# Mutating a minibinder against an AraC effector-binding domain

The target is an AraC effector-binding domain-containing protein from Bacilli.

Target sequence: MLLKDVEKVHKQKMKFIGFSTKASLNEDIQFNIVKNLREQILTQLPLIKNRLNDSIFLIQVYEEEEWTPDTPYTHMVAVEVKDFSVVPNAMITHTIPNGEFLVFKHRGPEENIDSTYIAMNEWLEENNYVAPRLFDIEQWEDLTAMNNHDHIIKIYIPL

Starting binder: MPERVRRIMDLVRSGDFSEEELREAFMAIYALFARGKQALPTAETVIAWIERVSGYTFSEAQREMQRRWLR

Modelled complex:
Amino acid sequence: MLLKDVEKVHKQKMKFIGFSTKASLNEDIQFNIVKNLREQILTQLPLIKNRLNDSIFLIQVYEEEEWTPDTPYTHMVAVEVKDFSVVPNAMITHTIPNGEFLVFKHRGPEENIDSTYIAMNEWLEENNYVAPRLFDIEQWEDLTAMNNHDHIIKIYIPL
Amino acid sequence: MPERVRRIMDLVRSGDFSEEELREAFMAIYALFARGKQALPTAETVIAWIERVSGYTFSEAQREMQRRWLR
């Protein structure tokens, strides 16, 4: 698969509130970790008054040096907020400092996103982005469209 | 362990698999690794993980086959 329209963007500091779980990729596949976090944030959206946009974000934070399908990492499903003045009691906060990102686009149903990650990692290697990333971000602009063939998920890779 | 991964490890553990079955198993596990935060895994990384989880020890010919599928 050929990736098109890879962009480099500058992002100001981003502030997130949401829910997180530490789990492996295999655990997520088996137990729907991310899907459950998504349902959890959806029930709390009416309590969040300071959202900056209508997107939901998946933030994946990699704490271990080695990656296998059984290596745990943090999955956070979150919304972007202006500040932390109001944080519902069950939610946690996460801040990503300002910086540069590569933006990749997944086109199609969310269930096919693995092929986009493979193509993205191929592109990164071919273009000499060889350092293991500490996190990545998926931006979900419309959860009702996640199964559509024309759906876009943006994937942010920090530089 | 997801059912697909369990079936792959059972197949490999049995030692009773064709070249095509090994290729399908290897590439499925490769895809799980390649989704991760790091760049693409080496064949050696995938092979070692399959051996560890399945308990099967590949012959050198089988290892070389798996290396070739990523070249």

Every structure and outcome here reflects a computed view of the interface rather than a laboratory measurement.

## Methionine 1 to histidine

How does a binder with His1 compare with the starting design, our first reference? Predicted binding is reduced. Met1 hydrogen-bonds to target Gln30 through its backbone, which histidine could also do. The variant cannot be placed reliably, so the cause stays open.

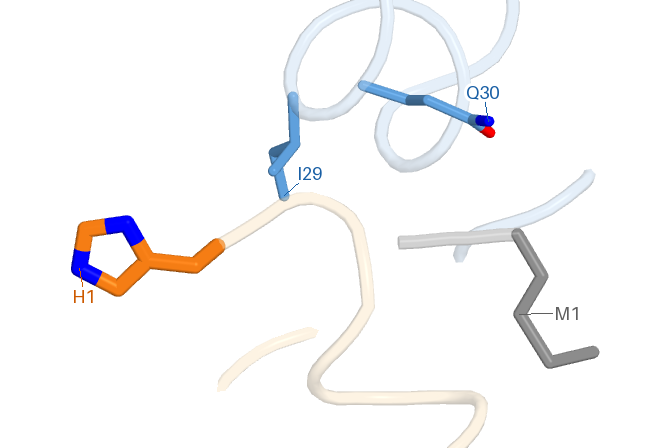
Methionine 1 to histidine, overlaid on the earlier pose, with the old side chain gray, the new one orange, and target Ile29 and Gln30 blue. These views use one predicted model apiece and draw its polar contacts as dashes; the text goes by what most predictions agree on, which may be fewer bonds.

## Leucine 32 to isoleucine, phenylalanine 33 to arginine

What do these two mutations in the binder's second helix do? Predicted affinity is far lower, and no dependable pose emerges. In the reference, Leu32 rests against target Leu25 and Pro69, and Phe33 against target Trp67, Thr68 and Pro69. Altered branching, a new charge or both may spoil that largely nonpolar fit.

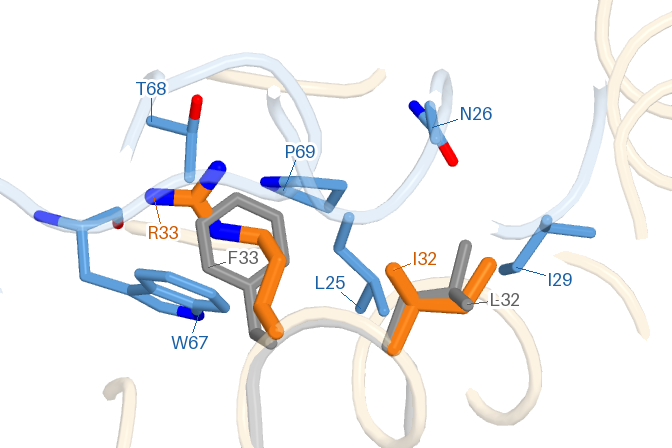
Leucine 32 to isoleucine and phenylalanine 33 to arginine, overlaid on the earlier pose near target Leu25, Trp67 and Pro69.

## Phenylalanine 33 to glutamine, tryptophan 49 to threonine

Can smaller polar residues stand in for two aromatics? The variant underperforms badly in silico, and its placement is uncertain. Both rings lie against target Thr68 and Pro69, so removing them probably strips away much of that loop's cover.

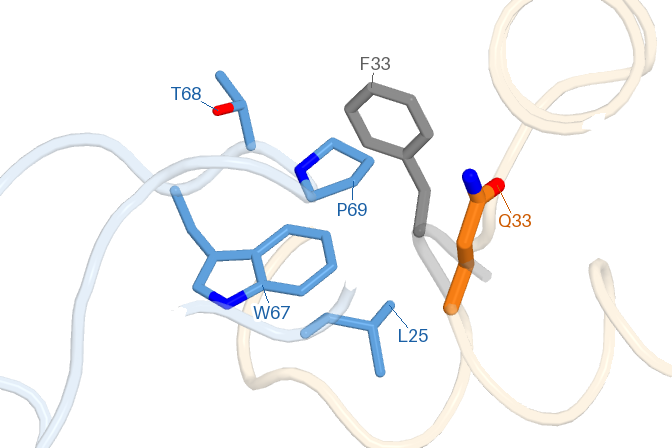
Phenylalanine 33 to glutamine, beside target Trp67, Thr68 and Pro69.

## Proline 2 to leucine, leucine 32 to isoleucine

What if Ile32 comes with Leu2? Predicted binding is greatly reduced, again without a trustworthy pose. The reference's Pro2 sits against target Asn26 and Ile29, beside the patch Leu32 covers. Both Ile32 trials fare poorly, but neither isolates it.

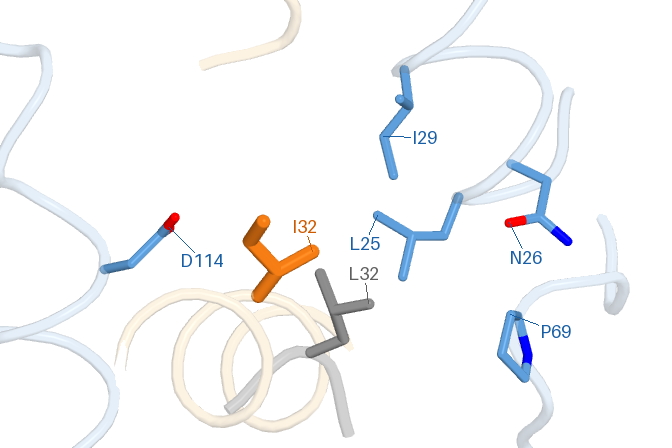
Leucine 32 to isoleucine, near target Leu25, Asn26 and Pro69.

## Lysine 37 to glycine

What happens when this binder loop position loses its side chain? Predicted affinity is much higher, and the variant becomes the reference. Lys37 leaned on target Tyr62 while its backbone bonded to target Arg133. Gly37 gives up the packing and makes a backbone-to-backbone hydrogen bond with Arg133. Glycine's flexibility may ease that pairing, and removing a positive charge near arginine may also help.

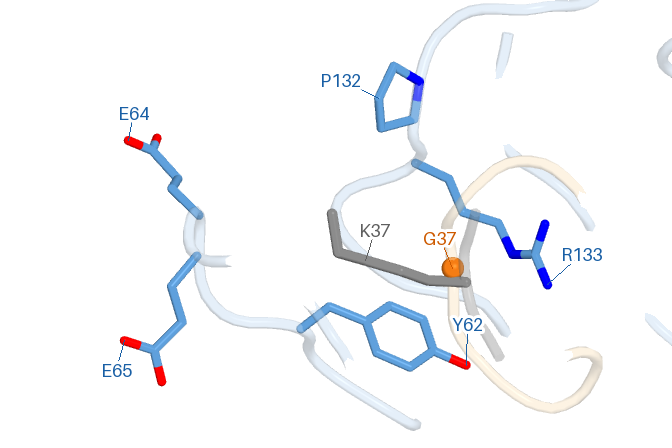
Lysine 37 to glycine, near target Tyr62 and Arg133.

## Glycine 37 to alanine

Does a single methyl group here matter? Yes, predicted binding is reduced, so Gly37 stays. Ala37 meets target Trp67 and bonds to target Asn121, but binder positions 36 and 37 both lose their bonds to target Arg133. Binder Gln38 picks up a bond there, apparently without making up for the rearrangement.

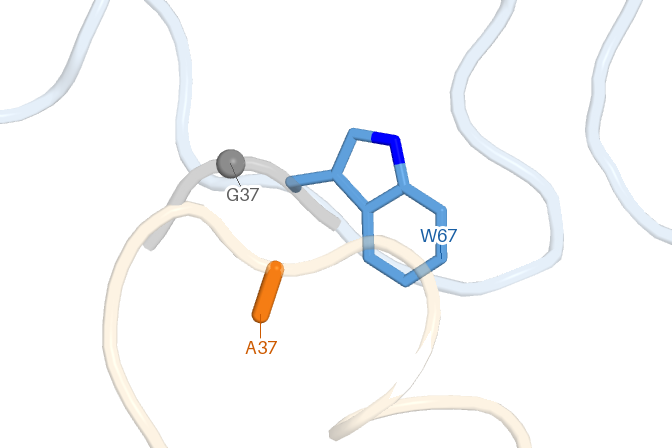
Glycine 37 to alanine beside target Trp67, with the old binder overlaid on the new pose.

## Alanine 28 to tyrosine, threonine 45 to lysine

What comes of larger side chains in the second and third helices? The pair outperforms the reference in silico, and both are carried forward. Neither old residue contacts the target steadily, nor does Tyr28, and Lys45 only grazes target Trp67. The contacts do not explain this gain.

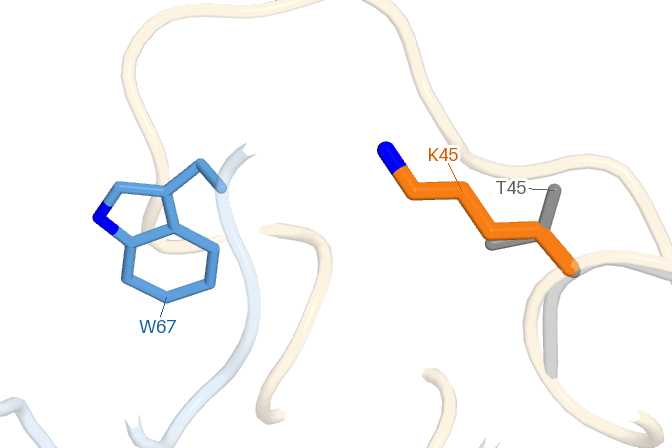
Threonine 45 to lysine, near target Trp67.

## Leucine 32 to glutamine, glycine 36 to serine

How does the binder take two polar replacements? Predicted binding is essentially unchanged, and neither is kept. Gln32 preserves leucine's contacts with target Leu25 and Pro69 and adds a hydrogen bond to target Asn26. Ser36 retains the backbone bond to target Arg133 and meets target Trp67. Extra contacts need not make a better design.

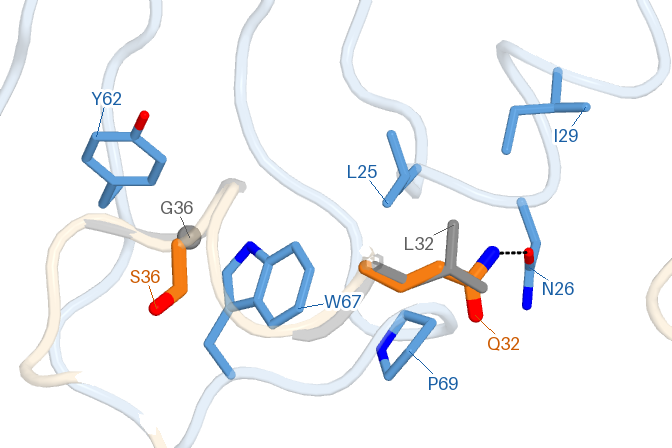
Leucine 32 to glutamine and glycine 36 to serine, near target Leu25, Asn26, Trp67 and Pro69.

## Glycine 37 to aspartate, glutamine 38 to tyrosine

What about an acid and a ring in the loop? Predicted affinity is much lower, with no reliable placement. In the reference, Gly37 and Gln38 bond to the target backbone at Arg133 and Glu65, respectively. Aspartate may restrict the turn, while tyrosine lacks glutamine's amide.

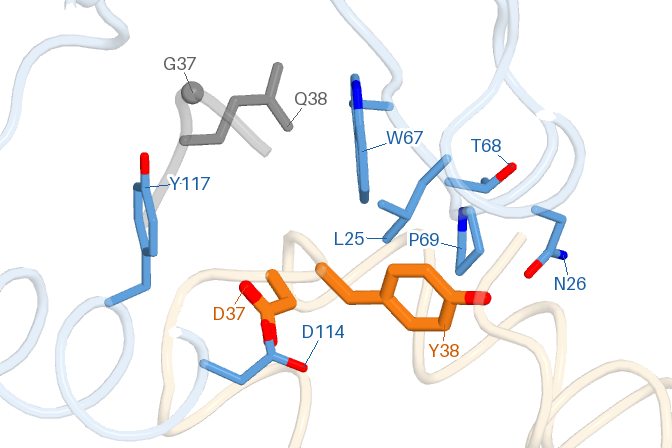
Glycine 37 to aspartate and glutamine 38 to tyrosine, overlaid on the earlier pose with target Leu25, Trp67 and Tyr117.

## Tyrosine 30 to phenylalanine, arginine 35 to proline

How does the second helix fare with Phe30 and Pro35? Predicted binding is sharply reduced. Arg35 lies along target Leu25 and Tyr117 and forms salt bridges with target Asp114 and Glu138. Of these contacts, proline keeps only Leu25, and binder Gly36 releases target Arg133. Lost charge pairing is a likely cause, though Phe30 also loosens tyrosine's contact with target Ile118.

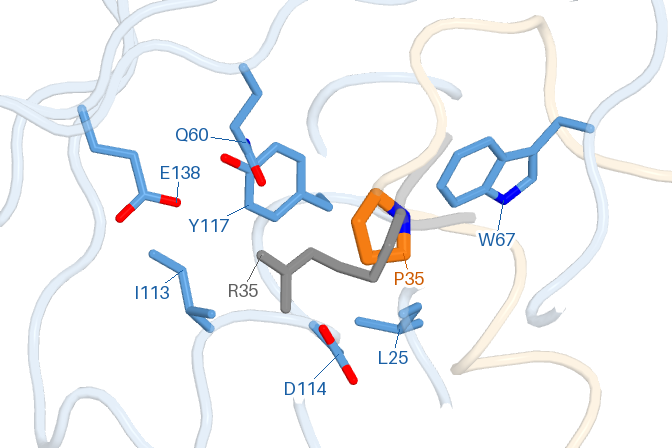
Arginine 35 to proline, among target Leu25, Asp114, Tyr117 and Glu138.

## Alanine 39 to glycine, leucine 40 to arginine

What do Gly39 and Arg40 bring to the loop? Predicted binding is improved, and both join the reference. Ala39 merely brushed target Glu125, whereas Gly39 bonds through its backbone to target Asn121. Arg40 trades leucine's packing on target Asn121 and Glu122 for a salt bridge with Glu125. A positive charge plausibly suits this acidic stretch, but either mutation could supply the gain.

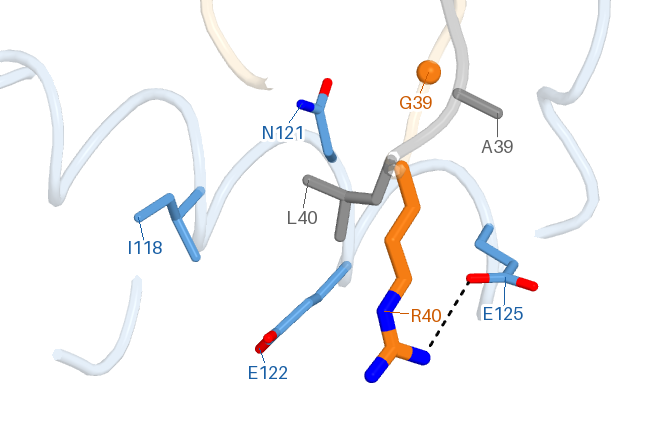
Alanine 39 to glycine and leucine 40 to arginine, beside target Asn121, Glu122 and Glu125.

## Phenylalanine 33 to tyrosine, glutamine 38 to isoleucine

Suppose position 33 gains a hydroxyl while position 38 turns nonpolar? This trial underperforms heavily in silico and yields no credible pose. Gln38 bonds to the backbone of target Glu65 and Trp67, which isoleucine's side chain cannot do. The hydroxyl may also fit poorly where Phe33 meets target Thr68 and Pro69.

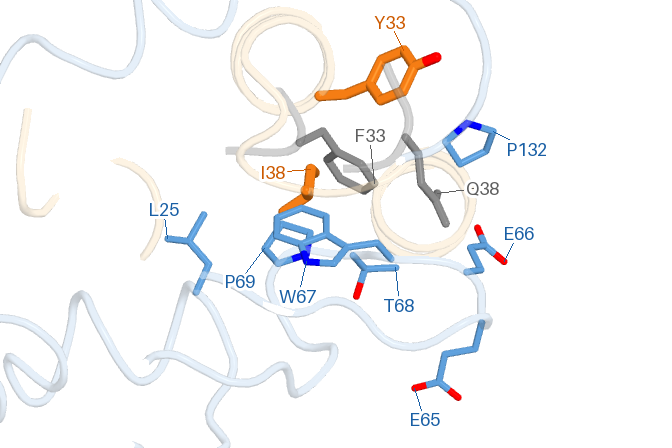
Phenylalanine 33 to tyrosine and glutamine 38 to isoleucine, overlaid on the earlier pose near target Glu65, Trp67 and Pro69.

## Methionine 1 to arginine, alanine 31 to arginine

What do two more arginines do? Predicted affinity falls far below the reference's. Arg1 loses the backbone bond to target Gln30. Where alanine made only light contact, Arg31 bonds to target Ser115 and presses on target Ile118, possibly displacing binder Tyr30 from it. Binder Arg35 and Gly39 also lose their links to target Glu138 and Asn121, respectively.

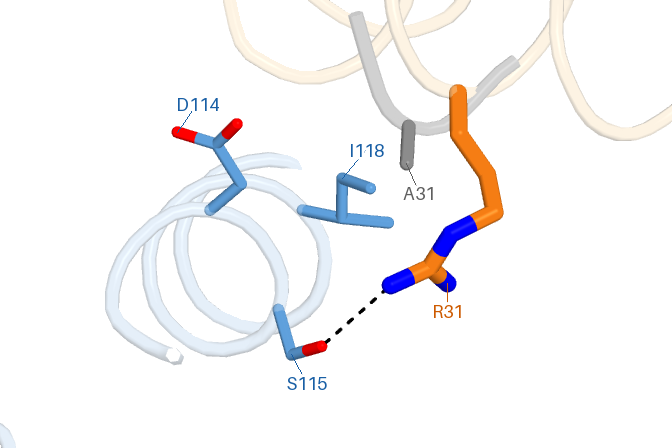
Alanine 31 to arginine, near target Asp114, Ser115 and Ile118.

## Tyrosine 30 to leucine, leucine 32 to alanine

Can these two side chains be trimmed? Predicted binding is reduced when they are. Leu30 does not hold tyrosine's contact with target Ile118, and Ala32 keeps target Pro69 but loses target Leu25. Both positions seem to need reach.

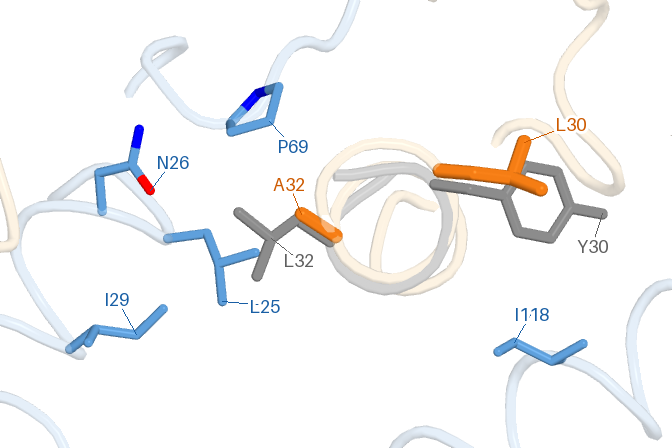
Tyrosine 30 to leucine and leucine 32 to alanine, near target Leu25, Pro69 and Ile118.

## Alanine 31 to asparagine, arginine 40 to tyrosine

Where do Asn31 and Tyr40 leave the design? Its predicted affinity is far lower. Tyr40 only skims the target helix, without the salt bridge to its Glu125. Asn31 settles on target Ile118 while binder Tyr30 leaves it, as happened with Arg31, which suggests crowding.

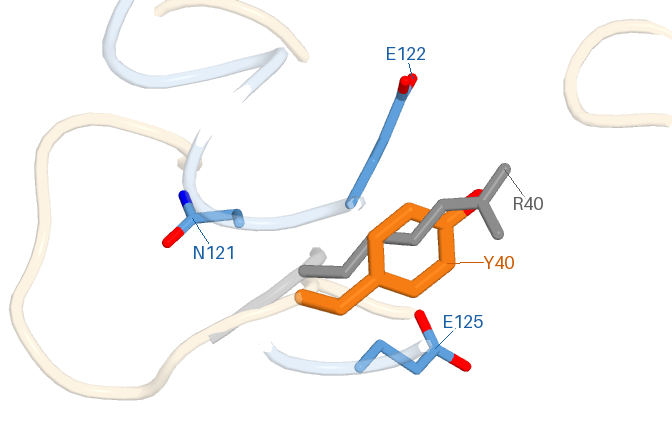
Arginine 40 to tyrosine, beside target Asn121, Glu122 and Glu125.

## Proline 2 to aspartate, tyrosine 30 to glycine

What follows from replacing these two rings? Predicted binding is strongly reduced. Asp2 holds target Ile29 but loses target Asn26, and Gly30 offers target Ile118 no side chain. Glycine may also destabilize the binder's helix.

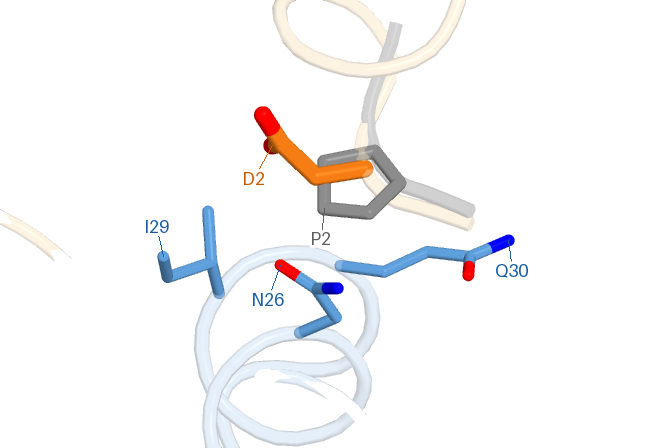
Proline 2 to aspartate, near target Asn26, Ile29 and Gln30.

## Alanine 34 to glycine, lysine 45 to glutamine

Do Gly34 and Gln45 shift the balance? Predicted affinity is about the same, so the reference stands. Gly34 loses alanine's packing on target Ile118 but retains its backbone bond to target Asn121, perhaps the more useful contact. Neither residue at binder position 45 engages the target steadily.

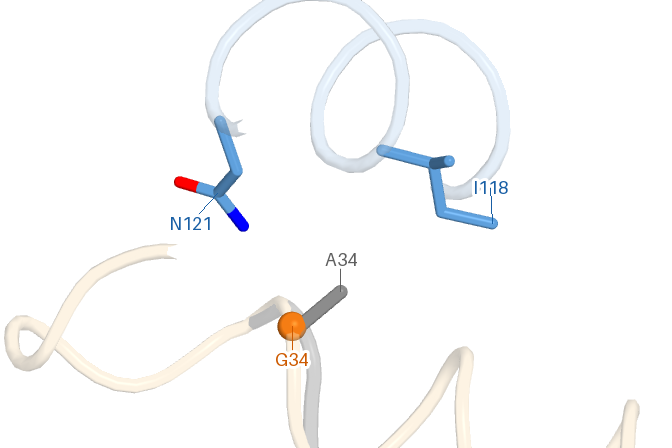
Alanine 34 to glycine, beside target Ile118 and Asn121.

## Glycine 36 to proline, glycine 37 to alanine

How does a stiffer loop perform? It underperforms by a wide margin in silico. Both new residues meet target Tyr62, but the glycines' bonds to target Arg133 vanish, as do the hydrogen bonds from binder Gln38 and Gly39. The loop probably can no longer adopt the shape those bonds require.

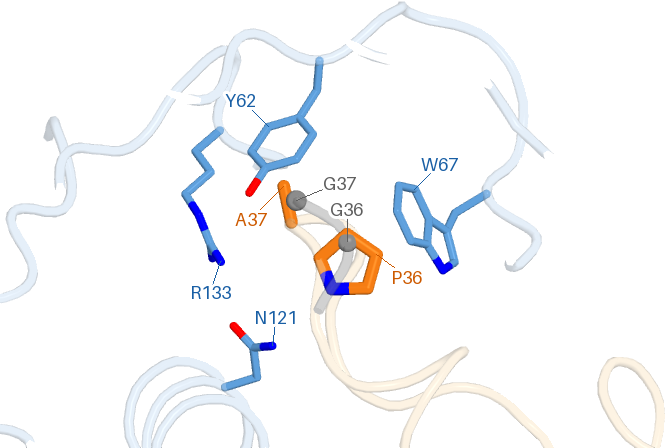
Glycine 36 to proline and glycine 37 to alanine, near target Tyr62, Trp67 and Arg133.

## Tryptophan 49 to tyrosine

Can one aromatic replace another in the third helix? Predicted binding is effectively unchanged, and Trp49 stays. Tyr49 still covers target Thr68 and Pro69 and adds hydrogen bonds to target Asn26 and Asp70, while binder Gln38 loses its bond to target Trp67. The shared ring packing may be what counts.

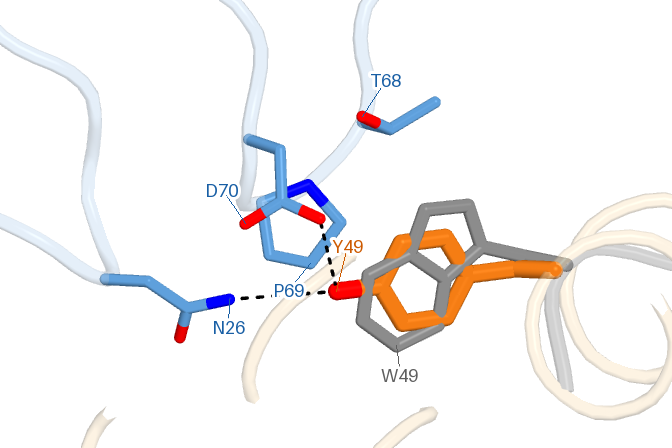
Tryptophan 49 to tyrosine, near target Asn26, Thr68, Pro69 and Asp70.

## What this target wants from a binder

The best design carries alanine 28 to tyrosine, lysine 37 to glycine, alanine 39 to glycine, leucine 40 to arginine and threonine 45 to lysine. Its predicted binding is greatly improved over the start, and its interface is modelled with confidence.

Final binder: MPERVRRIMDLVRSGDFSEEELREAFMYIYALFARGGQGRPTAEKVIAWIERVSGYTFSEAQREMQRRWLR

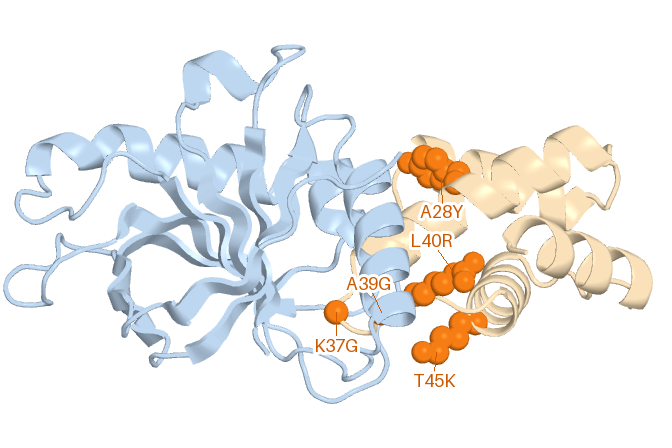
The final complex, with the target pale blue, the binder pale orange and side chains that differ from the start as orange spheres.

The predictions favor a flexible binder loop whose backbone bonds to target Arg133 and Asn121. Glycine at 37 has the clearest support, outperforming both lysine and alanine in single mutations. The favored loop also has a small residue at 36, glycine at 39 and glutamine at 38 to reach the backbone of target Glu65 and Trp67.

Other preferences rest mostly on paired mutations and are less certain. Binder Arg35 pairs with target Asp114 and Glu138, and binder Arg40 with target Glu125. Binder Phe33 and an aromatic at 49 cover target Thr68 and Pro69, a leucine-sized residue at 32 reaches target Leu25, and Tyr30 covers target Ile118. Binder Met1 and Pro2 hold the target helix from Asn26 to Gln30.

The predictions argue against stiffening the binder's loop, enlarging Ala31, shortening the side chain at 30, removing the aromatics or giving up either salt-bridging arginine.